# Mutating a nanobody against the NikR nickel-binding domain

The target is the transcription factor NikR nickel binding C-terminal domain-containing protein from Alphaproteobacteria.

Target sequence: MVAERGLPSRSQMIAELIRHELAEHSGERPDAMLAGTITLIYRAESGRVRHALAQTQLGYVKEVISAQNVFLEDDQAMEVLLVQGPAERLQQLCDALRKVRGVQQIKLVTTTALLPPLHFHGDDAPFDGESTPP

Starting nanobody, numbered sequentially along the chain: EVQLLESGGGLVQPGGSLRLSCAASGRPISLYGMAWFRQAPGKERELVSEIYSSGSAYYADSVKGRFTISRDNSKNTLYLQMNSLKPEDTAVYYCNAEQGTDDGLLDYWGQGTLVTVSS

Backbone model:
């Protein structure tokens, strides 16, 4: 990494380069757990495309947390998938979606800031009120 | 970028068969959604068939049961086996490769191969 960042001192520049390298390498490992979104634009007028998108996602039920769908003009739709899982799996899902005919745009954006776990009713208690985790 | 070259078109009598090939170069066809389209004179280009990653396929109603799409990734080639050909199958047949990206659609077409079904 030799990118100049306009830092005011040499040691600040070096520290920034080190932080940048660590973040990139941490997120690039195939087994690194990542969270993120896959945003895609697809031709909405055909049930065939929506069916193919759904079939693809069934292979990734552990990684796809939720999906939002918005209809756009010109017979397009946007779908946003909230995803979490191993970096390799998220890239595989994105690659599988991008070659579904009818997908016109697709982008995977990831972060190491993972989603919090779901709330649990006190682990060993039969029943109680639930509080928000920290 | 992928380059697509169709072949196998020609003149055939009704009831005959042809096998179209789409040889790809530059990129593997496994990276794309692959399909066959056709365009008859005076008509809009229409989807004939597409093949999914699973190996299963879609067919237009007008060709279902008569046409079979397939691919051979090792030869980087897409095929269309056309049986029981009818005069209404007369058209220029095009191979198409699609891939969605973060900046838009990558969309590649061959030059086409003419199929004429006539007595």
């Amino acid at each position: 990494m030799v990118a100049e960042r306009g830092l005011p001192s040499r040691s600040q520049m070096i520290a920034e380069l080190i932080r940048h390298e660590l973040a990139e390498h941490s997120g690039e490992r195939p087994d690194a757990m990542l969270a993120g979104t896959i945003t895609l634009i697809y031709r909405a007028e055909s049930g065939r495309v929506r069916h193919a998108l759904a079939q693809t996602q069934l292979g990734y039920v552990k990684e796809v947390i939720s999906a939002q769908n918005v209809f756009l003009e010109d017979d397009q739709a946007m779908e946003v998938l909230l995803v979490q899982g191993p970096a390799e799996r998220l890239q595989q899902l994105c690659d599988a979606l991008r070659k579904v005919r009818g997908v016109q745009q697709i982008k995977l954006v990831t972060t190491t800031a993972l989603l919090p776990p779901l709330h649990f009713h006190g682990d060993d208690a039969p029943f109680d009120g639930e509080s928000t985790p920290p | 970028e992928v380059q697509l070259l169709e072949s196998g078109g020609g003149l055939v009598q009704p009831g005959g068969s042809l096998r179209l090939s789409c040889a790809a170069s530059g990129r593997p066809i496994s990276l794309y959604g692959m399909a066959w389209f056709r365009q008859a004179p005076g008509k809009e280009r229409e989807l004939v068939s597409e093949i999914y990653s699973s190996g299963s396929a879609y067919y237009a109603d007008s060709v279902k049961g008569r046409f079979t799409i397939s691919r051979d990734n090792s030869k980087n080639t897409l095929y269309l086996q056309m049986n029981s050909l009818k005069p209404e199958d007369t058209a220029v047949y095009y191979c198409n490769a699609e891939q969605g990206t973060d900046d838009g659609l990558l969309d590649y077409w061959g030059q086409g191969t003419l199929v004429t079904v006539s007595s």

Every structure and binding outcome here comes from computation, and none has been measured.

1. What happens when the binder has tyrosine in place of Gly33, asparagine in place of Tyr52, aspartate in place of Tyr58 and leucine in place of Gly100? Predicted binding is much weaker than for the parent sequence, the best design so far. No reliable pose emerges. In the parent, the backbones of Gly33 and Gly100 hydrogen-bond to target Arg101 and Arg98, respectively. Large side chains may crowd these close approaches, though no single mutation can be blamed.

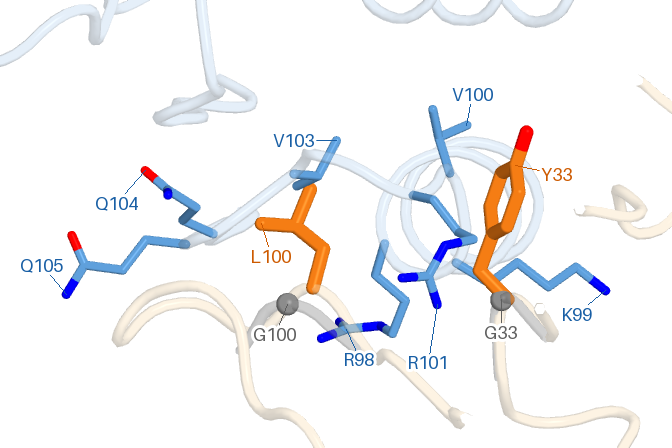
Leu100 and Tyr33 overlaid on the parent's pose near target Arg98 and Arg101, with old side chains gray, new ones orange and target residues blue. In every panel, a dashed line is a polar contact in that particular model; some don't hold up in repeat predictions, and the text doesn't count them.

2. How does the binder fare with histidine in place of Tyr32, aspartate in place of Glu50, methionine in place of Ala97 and lysine in place of Gly100? Predicted affinity falls sharply, and the complex cannot be placed with confidence. Binder Glu50 forms salt bridges with target Arg48 and Arg101, which a shorter aspartate might struggle to reach. Lysine would also bring bulk and positive charge toward target Arg98.

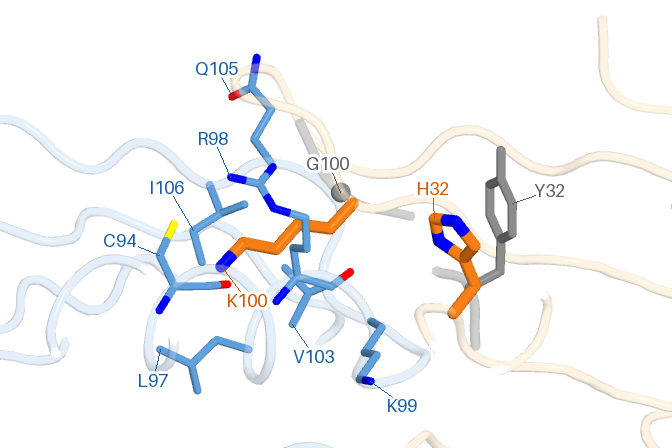
Lys100 and His32 overlaid on the parent's pose, with target Arg98 and Lys99.

3. What does aspartate in place of Ser53 do in CDR2? Predicted binding is stronger. The serine only grazes target Lys99, whereas aspartate rests against it and forms a salt bridge. Pairing that positive charge is the likely benefit, and this mutant becomes the parent sequence.

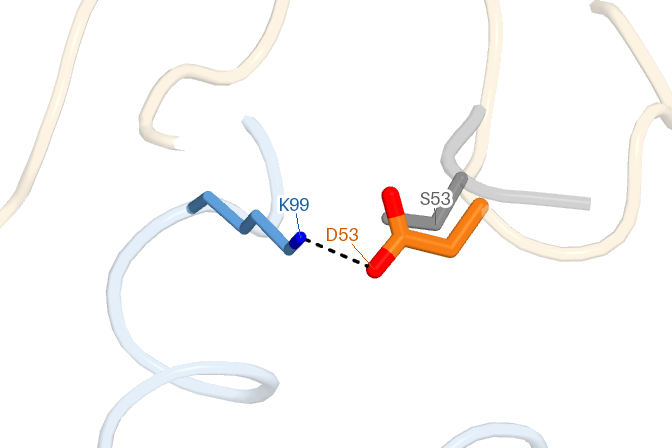
Aspartate in place of Ser53, beside target Lys99.

4. What about tyrosine in place of Gly100, in CDR3? Predicted affinity drops steeply, leaving no trustworthy pose. The glycine's backbone hydrogen-bonds to target Arg98, and this lone mutation suggests that an aromatic ring cannot fit so close to the target.

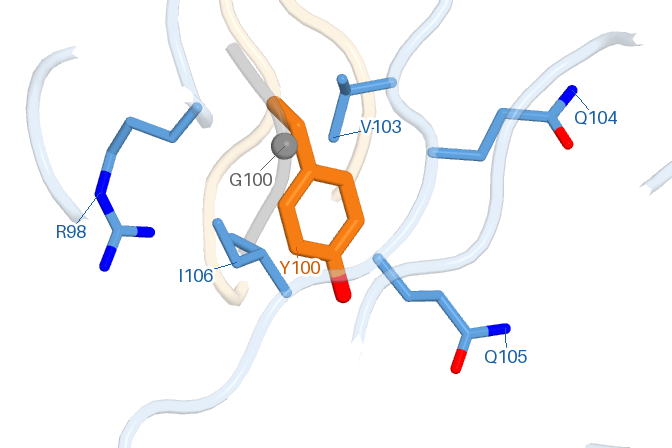
Tyrosine in place of Gly100, with target Arg98, Val103 and Gln105.

5. Does asparagine in place of Thr101 change anything? Yes, predicted binding is weaker. Both residues make a backbone hydrogen bond with target Ile106, so the contacts do not explain the loss. Threonine's branched side chain may better support an extended backbone along the target's strand.

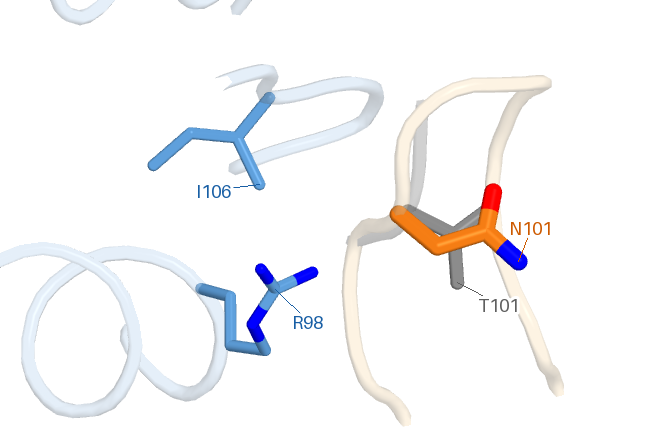
Asparagine in place of Thr101, near target Arg98 and Ile106.

6. What follows from isoleucine in place of Glu98? Predicted affinity rises. The glutamate forms salt bridges with target Arg43 and Arg101 and a hydrogen bond to target Gly102. Isoleucine gives these up and lies against target Lys99 and Arg101. Binder Phe37 also meets that arginine, while binder Gly33, Ala35 and Leu105 each lose some contact. Lysine and arginine have long hydrocarbon stems, and covering them may be worth more here than pairing charges. This mutant is the new parent.

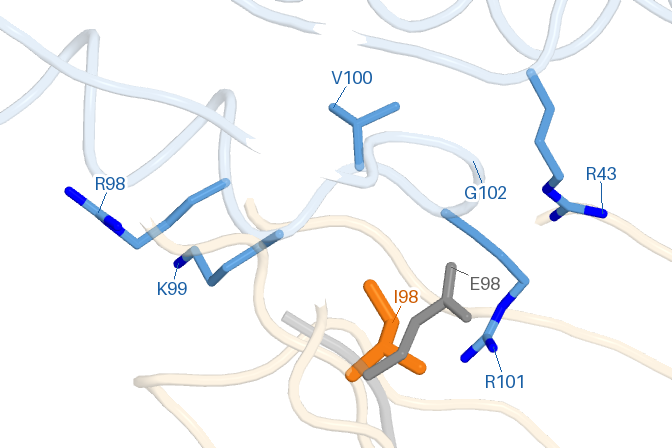
Isoleucine in place of Glu98, with target Arg43, Lys99 and Arg101.

7. What if the binder takes asparagine in place of Asp53, glutamate in place of Ile98, aspartate in place of Gln99 and tryptophan in place of Asp102? Predicted binding is far weaker, with no dependable pose. The mutant removes the charge paired with target Lys99, reverses the isoleucine gain and alters the residues lying against target Arg98 and Lys107. Their separate effects cannot be untangled.

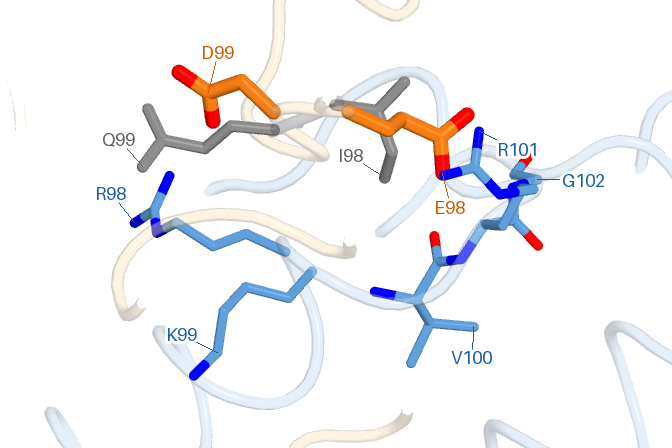
Glu98 and Asp99 overlaid on the parent's pose, near target Arg98, Lys99 and Arg101.

8. How do histidine in place of Tyr32, valine in place of Ile98, glutamine in place of Asp102 and aspartate in place of Gly104 work together? Predicted affinity falls a long way, and the binder's position is uncertain. Valine offers less surface to target Lys99 and Arg101, and glutamine removes a negative charge beside target Lys107. Either could contribute, as could a new side chain near target Gln104 and Gln105.

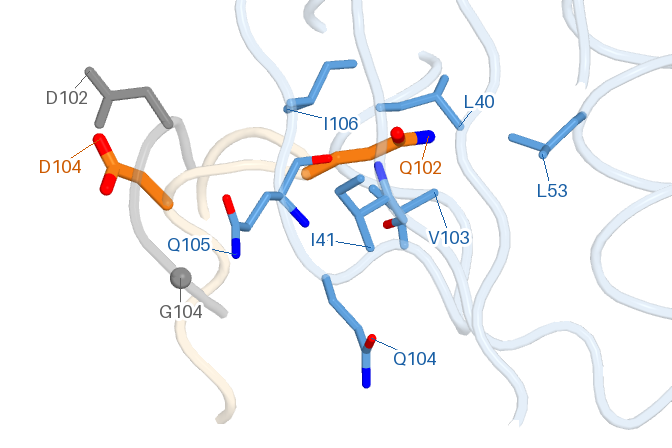
Gln102 and Asp104 overlaid on the parent's pose, near target Gln104, Gln105 and Ile106.

9. What is the effect of tyrosine in place of Ala35, in CDR1? Predicted binding becomes much weaker. Alanine scarcely reaches target Arg101, while tyrosine presses against it and hydrogen-bonds to the target backbone at Lys99 and Arg101. However, binder Glu50 loses its salt bridge and packing with that arginine, and binder Gly33 loses its hydrogen bond to it. The ring seems to displace interactions more valuable than those it adds.

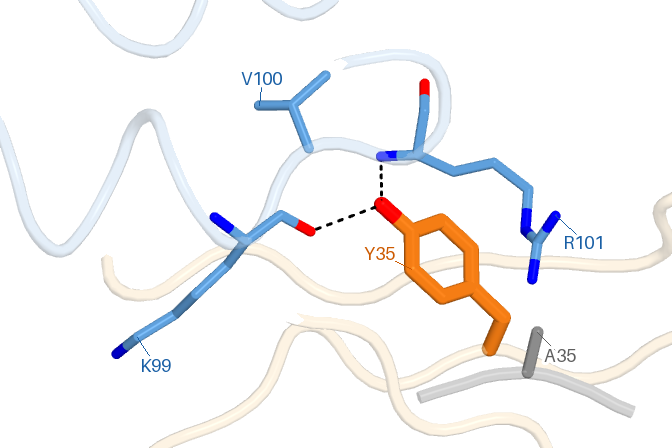
Tyrosine in place of Ala35, with target Lys99, Val100 and Arg101.

10. What comes of aspartate in place of Ser54, serine in place of Tyr58, alanine in place of Gly100 and glutamate in place of Asp102? Predicted affinity rises. Binder Ala100 keeps the backbone hydrogen bonds to target Arg98 and adds packing against target Arg98, Val103 and Gln105. The longer Glu102 keeps its backbone bond with target Ile106 and gains a salt bridge to target Lys107. Position 54 has no lasting contact before or after, and position 58 loses its contact with target Arg48. The CDR3 pair plausibly explains the gain, though neither is tested alone. All four mutations pass into the parent sequence.

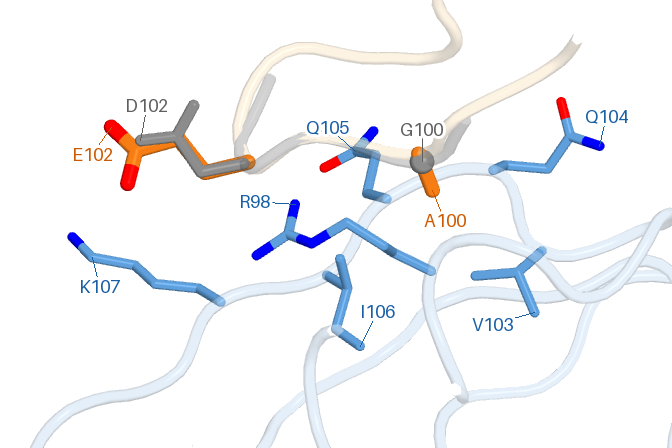
Alanine in place of Gly100 and glutamate in place of Asp102, with target Arg98, Val103, Gln105 and Lys107.

11. Does tyrosine in place of Leu31 matter? Predicted binding is essentially unchanged. Either residue only brushes target Lys99, so this CDR1 side chain probably contributes little. The parent keeps its leucine.

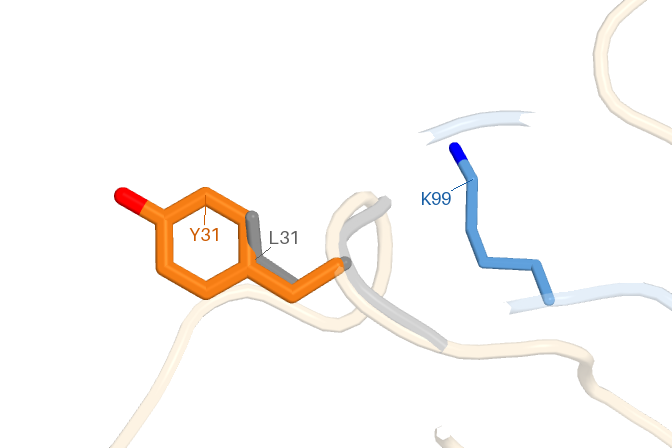
Tyrosine in place of Leu31, near target Lys99.

12. What happens with glutamine in place of Glu50? Predicted affinity plunges, and no convincing pose remains. Glutamine is nearly the same size as glutamate but neutral, so it cannot form the salt bridge to target Arg101. That points to the charge itself as important.

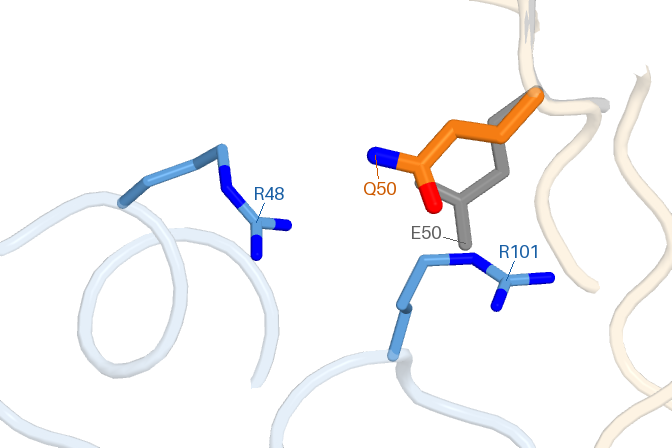
Glutamine in place of Glu50, overlaid on the parent's pose with target Arg48 and Arg101.

13. What about lysine in place of Leu31, methionine in place of Glu102, tyrosine in place of Gly104 and phenylalanine in place of Leu105? Predicted binding is far weaker, without a settled pose. Methionine cannot form the salt bridge to target Lys107, and the new rings may disturb the backbone bond between binder residue 105 and target Gln104. The cause could lie with any of the four.

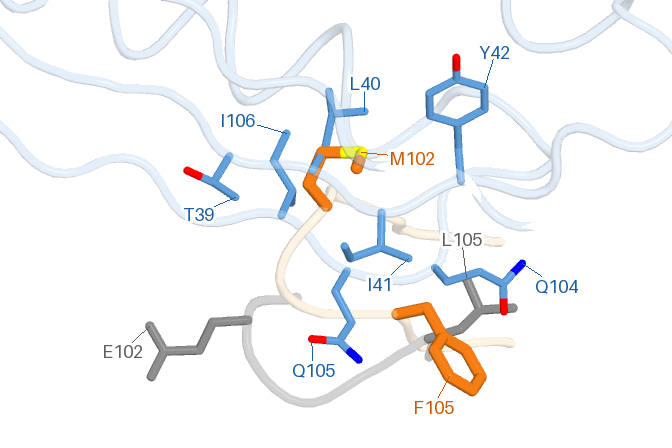
Met102 and Phe105 overlaid on the parent's pose, near target Gln104, Gln105 and Ile106.

14. How does CDR3 respond to leucine in place of Ala100, arginine in place of Glu102, arginine in place of Asp103 and serine in place of Leu105? Predicted affinity falls heavily, and the pose is unresolved. Leucine may overfill the space alanine occupies by target Arg98, while the arginines bring positive charge toward a strand bearing target Lys107. Both explanations are tentative in a combined mutant.

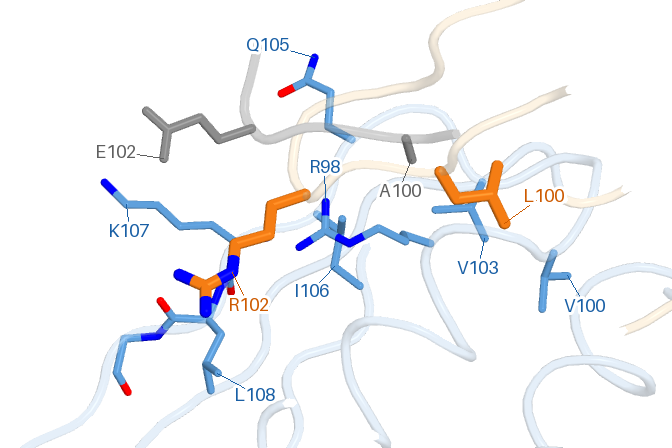
Leu100 and Arg102 overlaid on the parent's pose, with target Arg98, Val103 and Lys107.

15. What does glycine in place of Asp103 do alone? Predicted binding is much weaker. Both residues have only marginal contact with target Gln105, so local contacts do not account for it. Elsewhere, binder Ala100 gains contact with target Gln104, and binder Gly33 loses its hydrogen bond to target Arg101. Glycine may loosen CDR3, or the lost negative charge may matter against this basic surface.

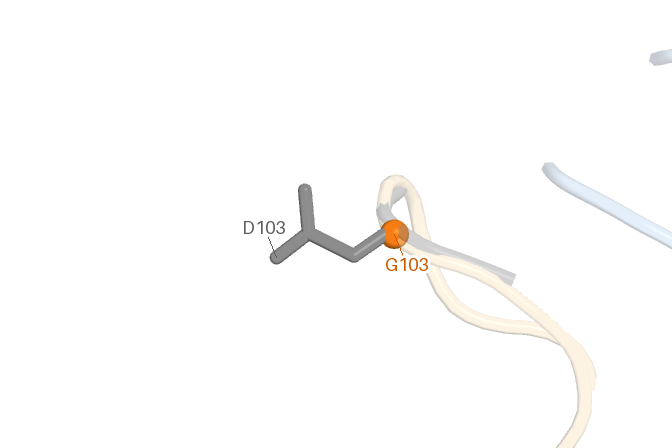
Glycine in place of Asp103, with no target residue near enough to draw.

16. What results from proline in place of Asp53, glutamate in place of Ile98, glycine in place of Gln99 and arginine in place of Leu105? Predicted affinity is far lower, with no credible pose. The mutant removes the side chains that pair with target Lys99, cover the stems of target Lys99 and Arg101, and rest on target Arg98. The losses may well compound.

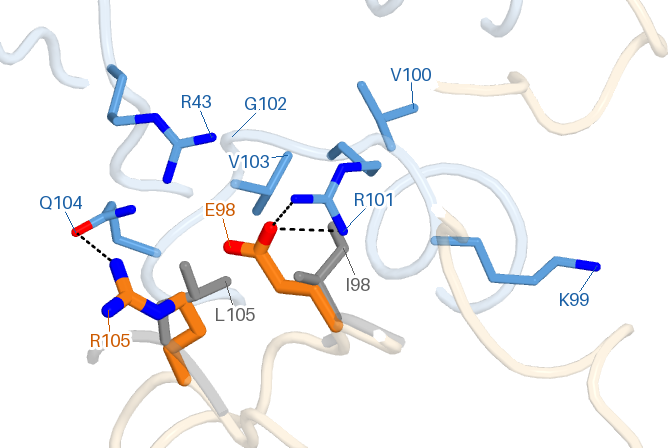
Glu98 and Arg105 in the binder, with target Lys99, Arg101 and Gln104.

17. What does arginine in place of Glu102 do by itself? Predicted binding weakens greatly. Arginine still touches target Lys107, but like charges now sit where the salt bridge was. The pose shifts, breaking the backbone bond with target Ile106 and binder Gly33's bond to target Arg101. Repulsion is the likely cause, and the parent keeps its glutamate.

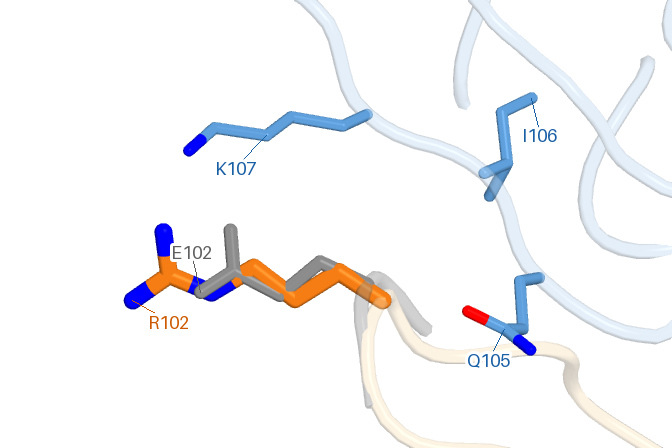
Arginine in place of Glu102, with target Gln105, Ile106 and Lys107.

The best design overall is mutant 10, which carries Asp53, Asp54, Ser58, Ile98, Ala100 and Glu102. Its interface is confidently modelled, and its predicted binding is much stronger than the starting nanobody's.

Final sequence: EVQLLESGGGLVQPGGSLRLSCAASGRPISLYGMAWFRQAPGKERELVSEIYDDGSASYADSVKGRFTISRDNSKNTLYLQMNSLKPEDTAVYYCNAIQATEDGLLDYWGQGTLVTVSS

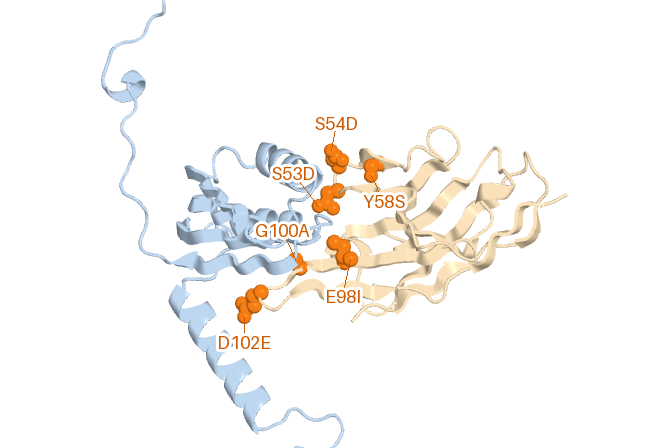
The whole final complex, with the target pale blue, the binder pale orange and side chains that differ from the start as orange spheres.

Against this target, the predictions favor a binder that complements a positively charged patch. Acidic side chains at binder positions 50, 53 and 102 pair with target Arg101, Lys99 and Lys107, respectively. Hydrophobic packing also counts: binder Ile98 covers target Lys99 and Arg101, with framework Phe37 joining at the arginine.

They also favor a CDR3 that lies close to the target, with backbone hydrogen bonds from binder position 100 to target Arg98, from 101 and 102 to target Ile106, and from 105 to target Gln104. That arrangement suits a small residue such as alanine at binder position 100, threonine at 101 and aspartate at 103. The changes to avoid are bulky side chains at binder positions 35 and 100, loss of the charge at 50, positive charge at 102 and glycine at 103.